The target is a bacterial DUF488 family protein.

Target sequence: MRIKRAYDPASPSDGYRILIDRLWPRGITKENLQADNWLKEVAPSTGLRKEFHSEKIDWQSFRKKYEAELQGPSAAAFEELKKLVKQHATVTLLFASKSEEQNHALILQKLLKG

Starting binder sequence: MSLEEFEEFRREQVEAYLGYLSDLKEEMAASSGEAAAALRPYLLRMRRDLRRAAEAGDEEALNAVIDELHDVVDLVDRQ

Modelled complex:
Amino acid sequence: MRIKRAYDPASPSDGYRILIDRLWPRGITKENLQADNWLKEVAPSTGLRKEFHSEKIDWQSFRKKYEAELQGPSAAAFEELKKLVKQHATVTLLFASKSEEQNHALILQKLLKG
Amino acid sequence: MSLEEFEEFRREQVEAYLGYLSDLKEEMAASSGEAAAALRPYLLRMRRDLRRAAEAGDEEALNAVIDELHDVVDLVDRQ
Repeated sequence: MRIKRAYDPASPSDGYRILIDRLWPRGITKENLQADNWLKEVAPSTGLRKEFHSEKIDWQSFRKKYEAELQGPSAAAFEELKKLVKQHATVTLLFASKSEEQNHALILQKLLKG
Repeated sequence: MSLEEFEEFRREQVEAYLGYLSDLKEEMAASSGEAAAALRPYLLRMRRDLRRAAEAGDEEALNAVIDELHDVVDLVDRQ
């Protein structure tokens, strides 16, 4: 399973493309994004996102809280994501954040790999 | 894409933005900050404008509200 910024070009090698952000990426048309699925309910809650971006919590705390959301309020969405990953040979998770080291797509990728 | 597919996408998009505004309103209600109080009239107006543009099928107005909402997202992210 792969992750890719929504602003990077789509490739046939991406396989099944899933947008995992709560909001649609700014400035990208539906035709250009080419997401096969918009699974917005798997994204971190608005409150958790706000805490991290306002620097009230660090990345380690964000990760733990996000993993807890995936076991609670977001569990149904996380189960749907697992189902989609199982149904397709290749899945690429799309995200808008420009941080390549501290984004929720990496957390999902790690959880789904193992 | 068909007109039907585009309209369904627009409905889903509007729903997501209304959800975000609702989440922010709840976050602000839990906060006593003066910045939160300053944003409240803005959030209420954007919610109204988003609903009106979507109901009217006014694509230009809808794009303008969505663009303004993304400015709010950037502002909130920098707090």

All structures and binding outcomes described here are computed, not measured.

The first trial is F9Q/H70Y, with which the binder is predicted to hold the target far less firmly. In the starting design, binder F9 lies against target W24 and K30, while binder H70 rests on target R26 and hydrogen-bonds to the W24 backbone. The variant has no reliable modelled pose, so neither swap can be singled out. The starting design remains the incumbent, the best so far and the basis for the next trial.

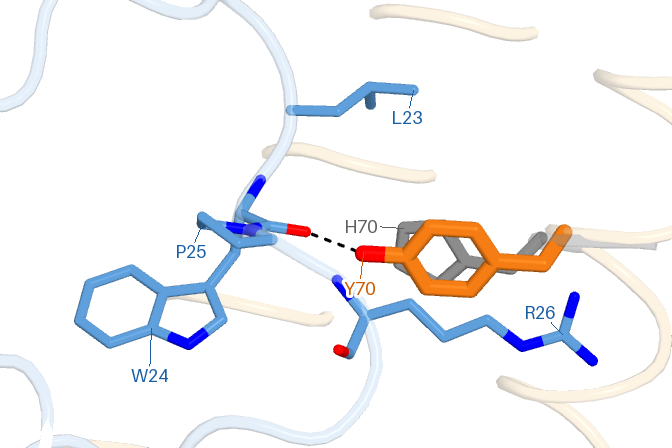
Binder swap H70Y beside target L23, W24, P25 and R26, with the old side chain gray, the new one orange and target residues blue. Only one of the repeated predictions is pictured each time, with dashes for its possible hydrogen bonds; the description keeps to bonds found in a majority of the models.

The set F9K/E12R/H70R/Q79I falls far below the incumbent in predicted binding and yields no dependable pose. It puts positive charges where binder F9, E12 and H70 meet target K30, K40 and R26, respectively. Repulsion between like charges is a plausible cause, as is the loss of aromatic packing.

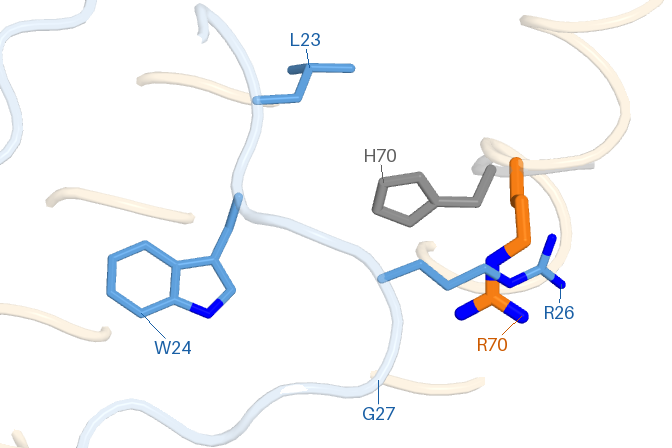
Binder swap H70R, overlaid on the incumbent's pose, with target L23, W24, R26 and G27.

Once E12W/D77E is introduced, the binder is expected to bind far more loosely. In the incumbent, binder E12 lies on target W38 and forms a salt bridge with K40, while binder D77 pairs with target R49 and touches H53. Tryptophan replaces charge with bulk, and glutamate keeps its charge but reaches farther. No trustworthy pose shows which change matters.

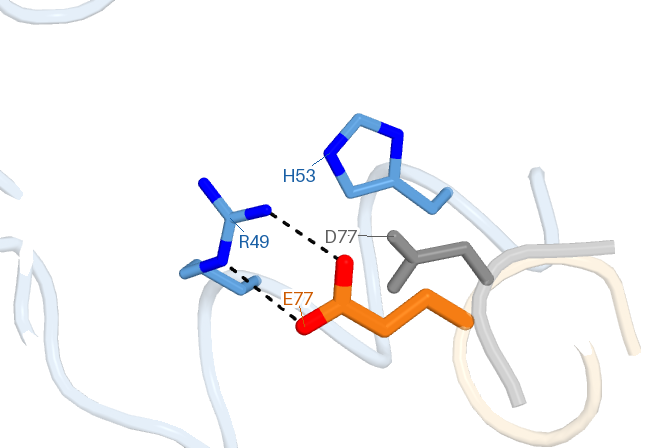
Binder swap D77E with target R49 and H53.

If the binder undergoes E12Y/H70E/D77Y/Q79S, the complex is predicted to form far less readily. Tyrosines replace the acidic partners of target K40 and R49, and the histidine that reaches the target W24 backbone disappears. Any of these losses could contribute, but the variant cannot be placed with confidence.

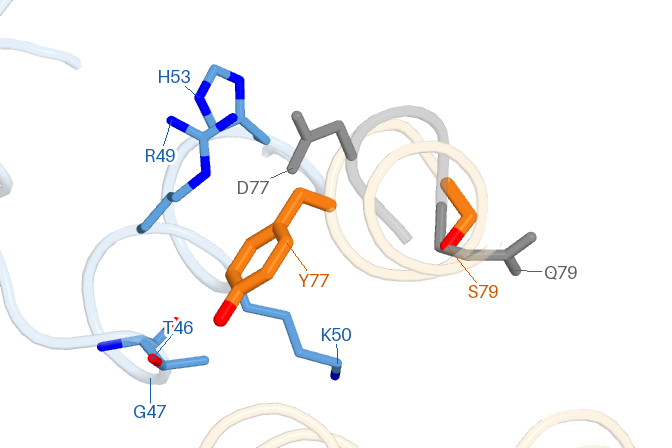
Binder swaps D77Y/Q79S, overlaid on the incumbent's pose, with target T46, G47, R49, K50 and H53.

With F9Y/E12L/H70D/D74Q, the binder's computed hold is far weaker, and its position is uncertain. Binder position 9 stays aromatic, but the acids facing target K40 and R26 from positions 12 and 74 become neutral. An aspartate at binder position 70 might seem a natural partner for that arginine, yet it does not rescue this combination.

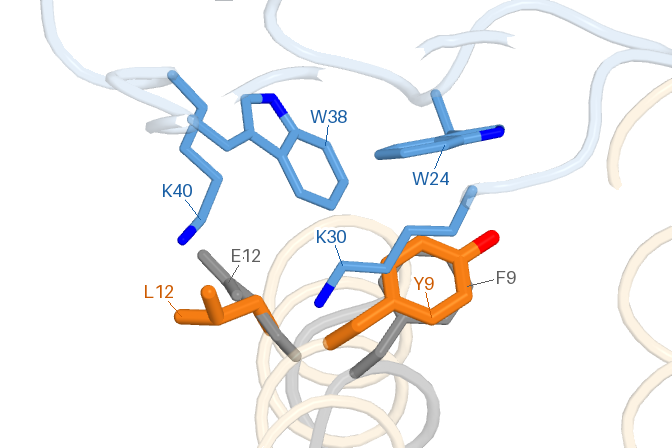
Binder swaps F9Y/E12L with target W24, K30, W38 and K40.

The combination M1H/F9I/D71Y/Q79N greatly underperforms the incumbent in modelled binding. It alters binder M1 and F9, which between them cover target W24, K30 and E31, and removes the charge that pairs binder D71 with target R26. Isoleucine is hydrophobic but lacks phenylalanine's flat face. Without a settled pose, these remain only candidate explanations.

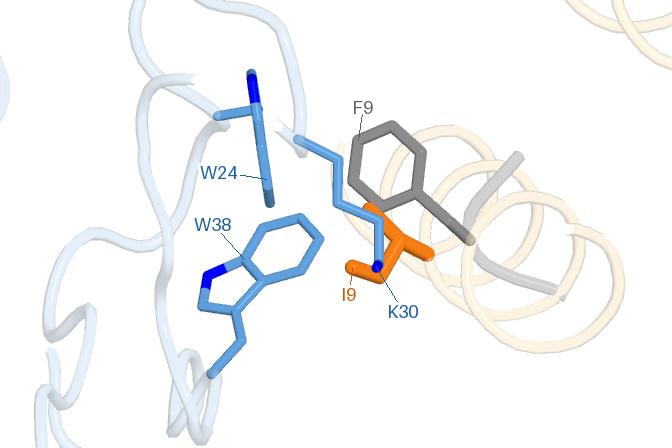
Binder swap F9I with target W24, K30 and W38.

Once it carries E12D/Y17L/D23L/D67E, the binder is predicted to bind much more loosely. Its shorter D12 loses the salt bridge to target K40, its L17 only grazes target L23, and leucine at binder position 23 touches target T46 without the former hydrogen bond. Binder E67 still pairs with target R26 and finds the G27 backbone, while binder L69 and H70 gain contact with target L23. These gains apparently cannot offset the weakened contacts along the binder's first helix.

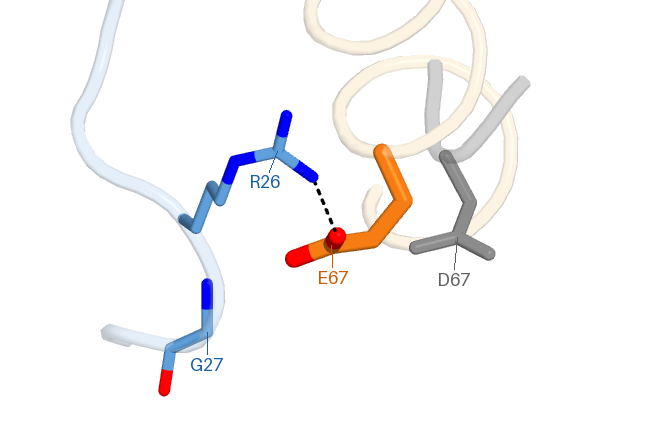
Binder swap D67E with target R26 and G27.

If the swaps are F9Q/D23P/E27V/D77F, the complex is expected to form much less readily, and no clear pose emerges. Proline may distort the binder's first helix, and it lacks the carboxylate that D23 offers to target T46. The binder also gives up its F9 ring against target W24 and its acidic partner for target R49.

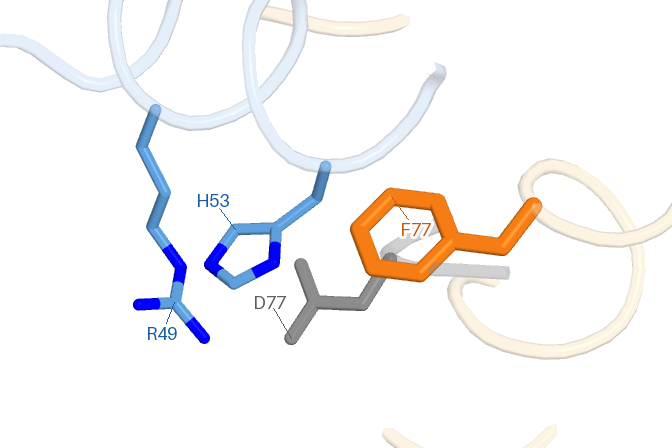
Binder swap D77F, overlaid on the incumbent's pose, with target R49 and H53.

With Y17K/Q79N, the predicted grip on the target is far weaker. Binder Y17 lies against target L23, whereas binder Q79 only brushes target S54. Placing a charged lysine beside a hydrophobic leucine is therefore the likelier problem, although the swaps are not separated and the variant's placement is unreliable.

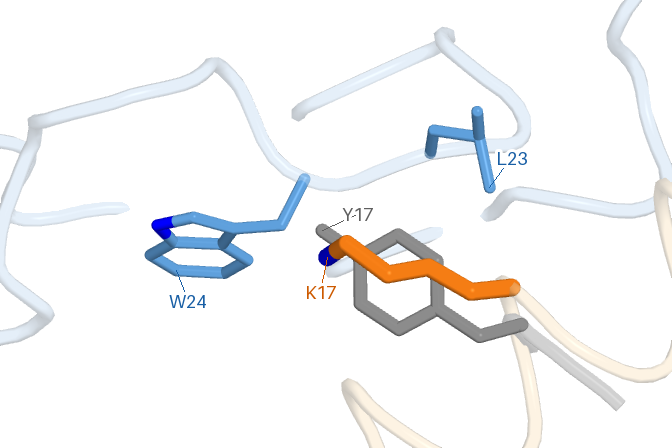
Binder swap Y17K with target L23 and W24.

The pair E27I/E55R outperforms the incumbent in predicted binding. Binder E27 contacts target G47, and the isoleucine that replaces it covers both G47 and T46. A branched nonpolar side chain plausibly suits the threonine methyl group and the exposed backbone at glycine. Binder position 55, on the second helix, has no lasting target contact before or after, though an indirect contribution cannot be excluded. Both swaps pass into the new incumbent.

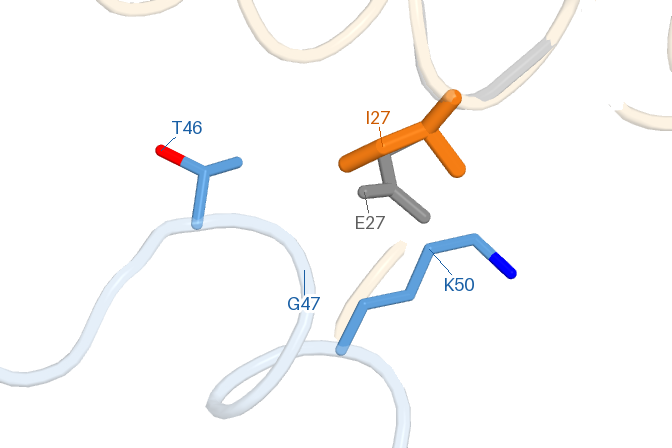
Binder swap E27I with target T46, G47 and K50.

Once Y17F/D23H/D71Y/V73N is introduced, modelled binding is far looser, with no dependable pose. In the current incumbent, binder Y17 both touches target L23 and hydrogen-bonds to the W24 backbone, so losing its hydroxyl may be costly. The set also replaces the binder aspartates that engage target T46 and R26, leaving the cause unresolved.

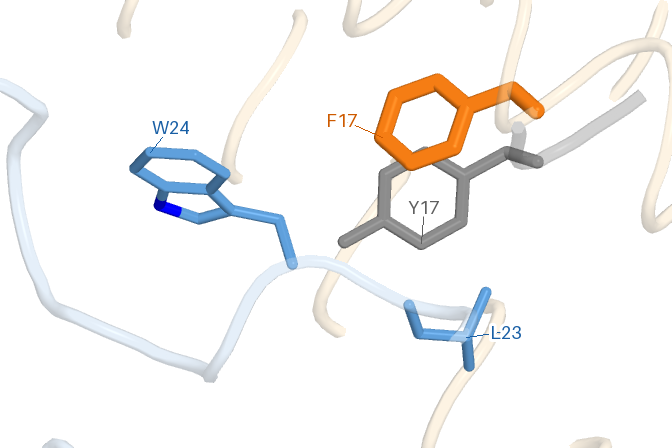
Binder swap Y17F with target L23 and W24.

If the binder undergoes E12W/Q13F, the complex is predicted to form far less readily. Packing actually spreads: binder W12 reaches target W24, K30, N37 and W38, and binder F13 presses on the target tryptophans that Q13 only skims. However, the salt bridge to target K40 is gone, as is the backbone hydrogen bond between binder D67 and target R26. The large rings may disturb the polar fit, and broader contact evidently need not mean a better interface.

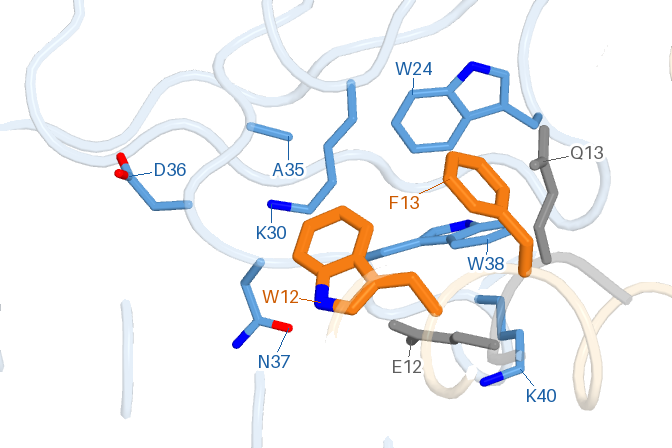
Binder swaps E12W/Q13F with target residues including W24, K30, N37, W38 and K40.

With F6L/Q13L/V73I/D74P, the binder is predicted to hold the target more firmly, and the whole set enters the incumbent. Binder L13 now sits against target W24 and W38, and binder L24 gains contact with target T46. On the binder, position 6 still lacks a steady contact, and I73 stays marginal. The gain comes even though binder P74 gives up the salt bridge to target R26 and binder E12 loses its bridge to target K40. Leucine's nonpolar fit against the tryptophans is the most plausible reason, though no variant isolates it.

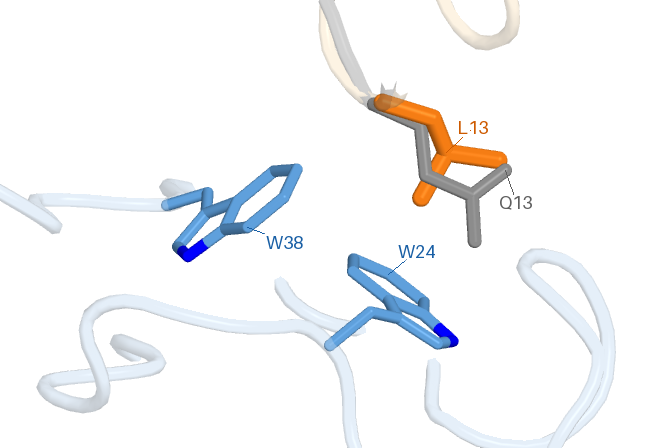
Binder swap Q13L with target W24 and W38.

The set L13K/A16S/L24F/R78H trails the incumbent by a wide margin in computed binding. Binder K13 and S16 keep the same target neighbours but bring a charge and a hydroxyl to the surface around target W38, and binder H70 loses its hydrogen bond to the target W24 backbone. New packing on target K50, a hydrogen bond from binder Y20 to target R49 and a restored bridge to target K40 do not compensate. The cost of stripping water from the new polar groups may be part of the explanation.

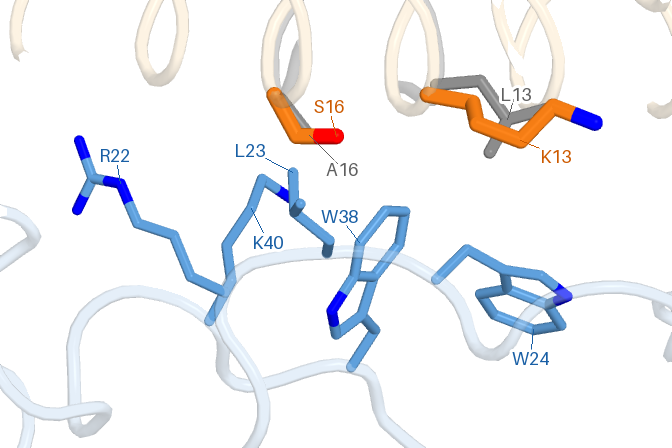
Binder swaps L13K/A16S with target R22, L23, W24, W38 and K40.

Once E7A/L50I is introduced, the binder is expected to bind about as before. Neither binder position has a persistent target contact with the old or the new side chain, which fits the neutral result. The incumbent is kept without these swaps.

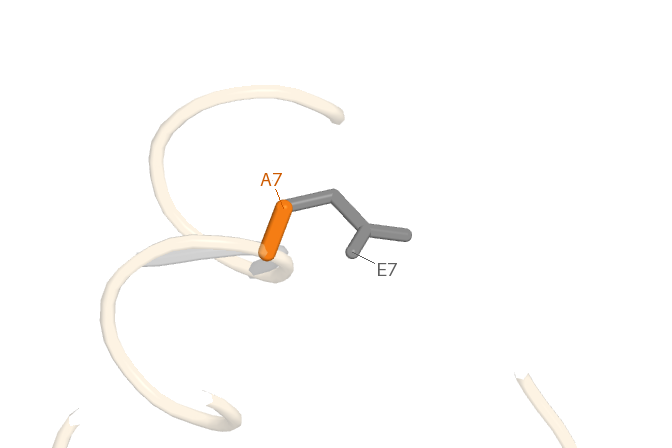
Binder swap E7A, with no target residue near enough to be drawn.

If the binder receives Y20Q/I27H/D67E/D71Y, the complex is predicted to form far less readily. Binder Q20 still touches target L23 and gains a hydrogen bond to T46, but binder H27 leaves the target T46 and G47 surface. Around target R26, binder E67 keeps only the salt bridge and binder Y71 makes no steady contact. Binder H70 also loses its bond to the target W24 backbone, so the decline probably reflects damage in several places.

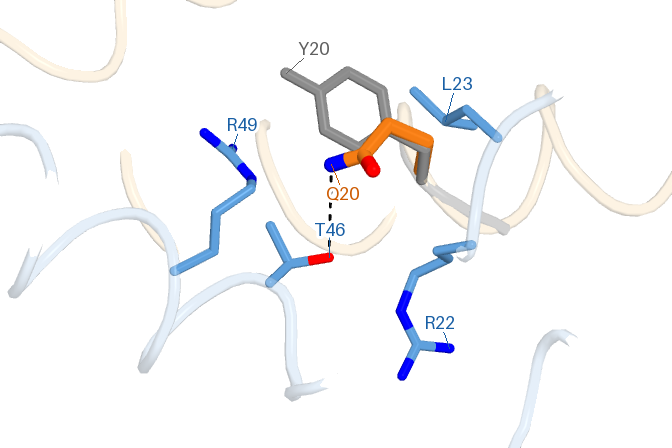
Binder swap Y20Q with target R22, L23, T46 and R49.

With L6H/E12M/D23W/D77Q, the modelled hold is far weaker and the binder shifts on the target. Binder W23 spreads over target T46, G47 and K50 but loses the hydrogen bond to T46, while binder L24 and I27 lose their packing there. The tryptophan may be crowding out its neighbours. Binder M12 still meets target W38, but neutral binder Q77 no longer pairs with target R49.

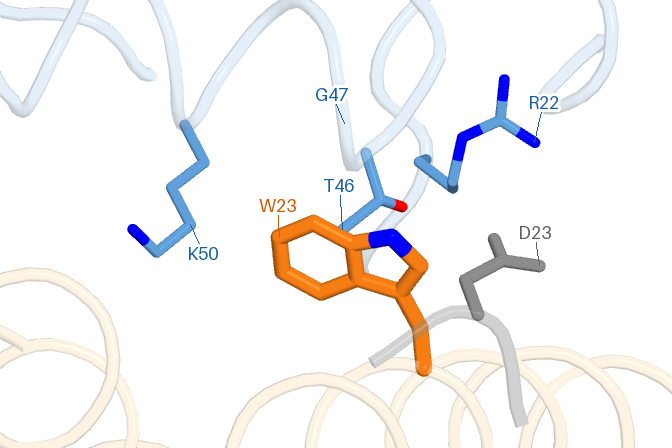
Binder swap D23W with target R22, T46, G47 and K50.

The best design overall is the incumbent carrying F6L/Q13L/E27I/E55R/V73I/D74P, which is predicted to bind far better than the starting design and has a confidently modelled interface.

Final binder sequence: MSLEELEEFRRELVEAYLGYLSDLKEIMAASSGEAAAALRPYLLRMRRDLRRAARAGDEEALNAVIDELHDVIPLVDRQ

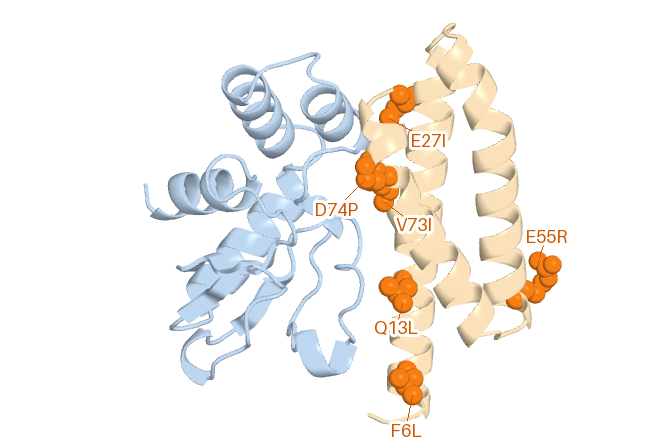
The whole final complex, with the target pale blue, the binder pale orange and the side chains that differ from the start as orange spheres.

The predictions favor a binder whose first helix presents a well-fitted, largely nonpolar face. Binder F9, L13 and A16 supply a ring, a medium aliphatic chain and a small side chain over target W24 and W38. Binder Y17 and Y20 lie against target L23, with Y17 also bonding to the W24 backbone. Binder D23 provides a hydrogen bond to target T46, while nonpolar L24 and I27 pack beside it. Binder E12 rests on target W38, and every set that replaces it fares poorly, although its salt bridge appears dispensable.

From the third helix, the predictions favor polar partners: binder D67 and D71 for target R26, binder H70 for the target W24 backbone, and binder D77 for target R49. The acid at binder position 74 can be spared. They disfavor sets that put positive charge against the target's tryptophans, L23 or nearby basic residues, remove the favored polar partners, or add bulky rings at binder positions 12 and 23. Because every trial combines swaps, each of these single-position preferences remains an inference.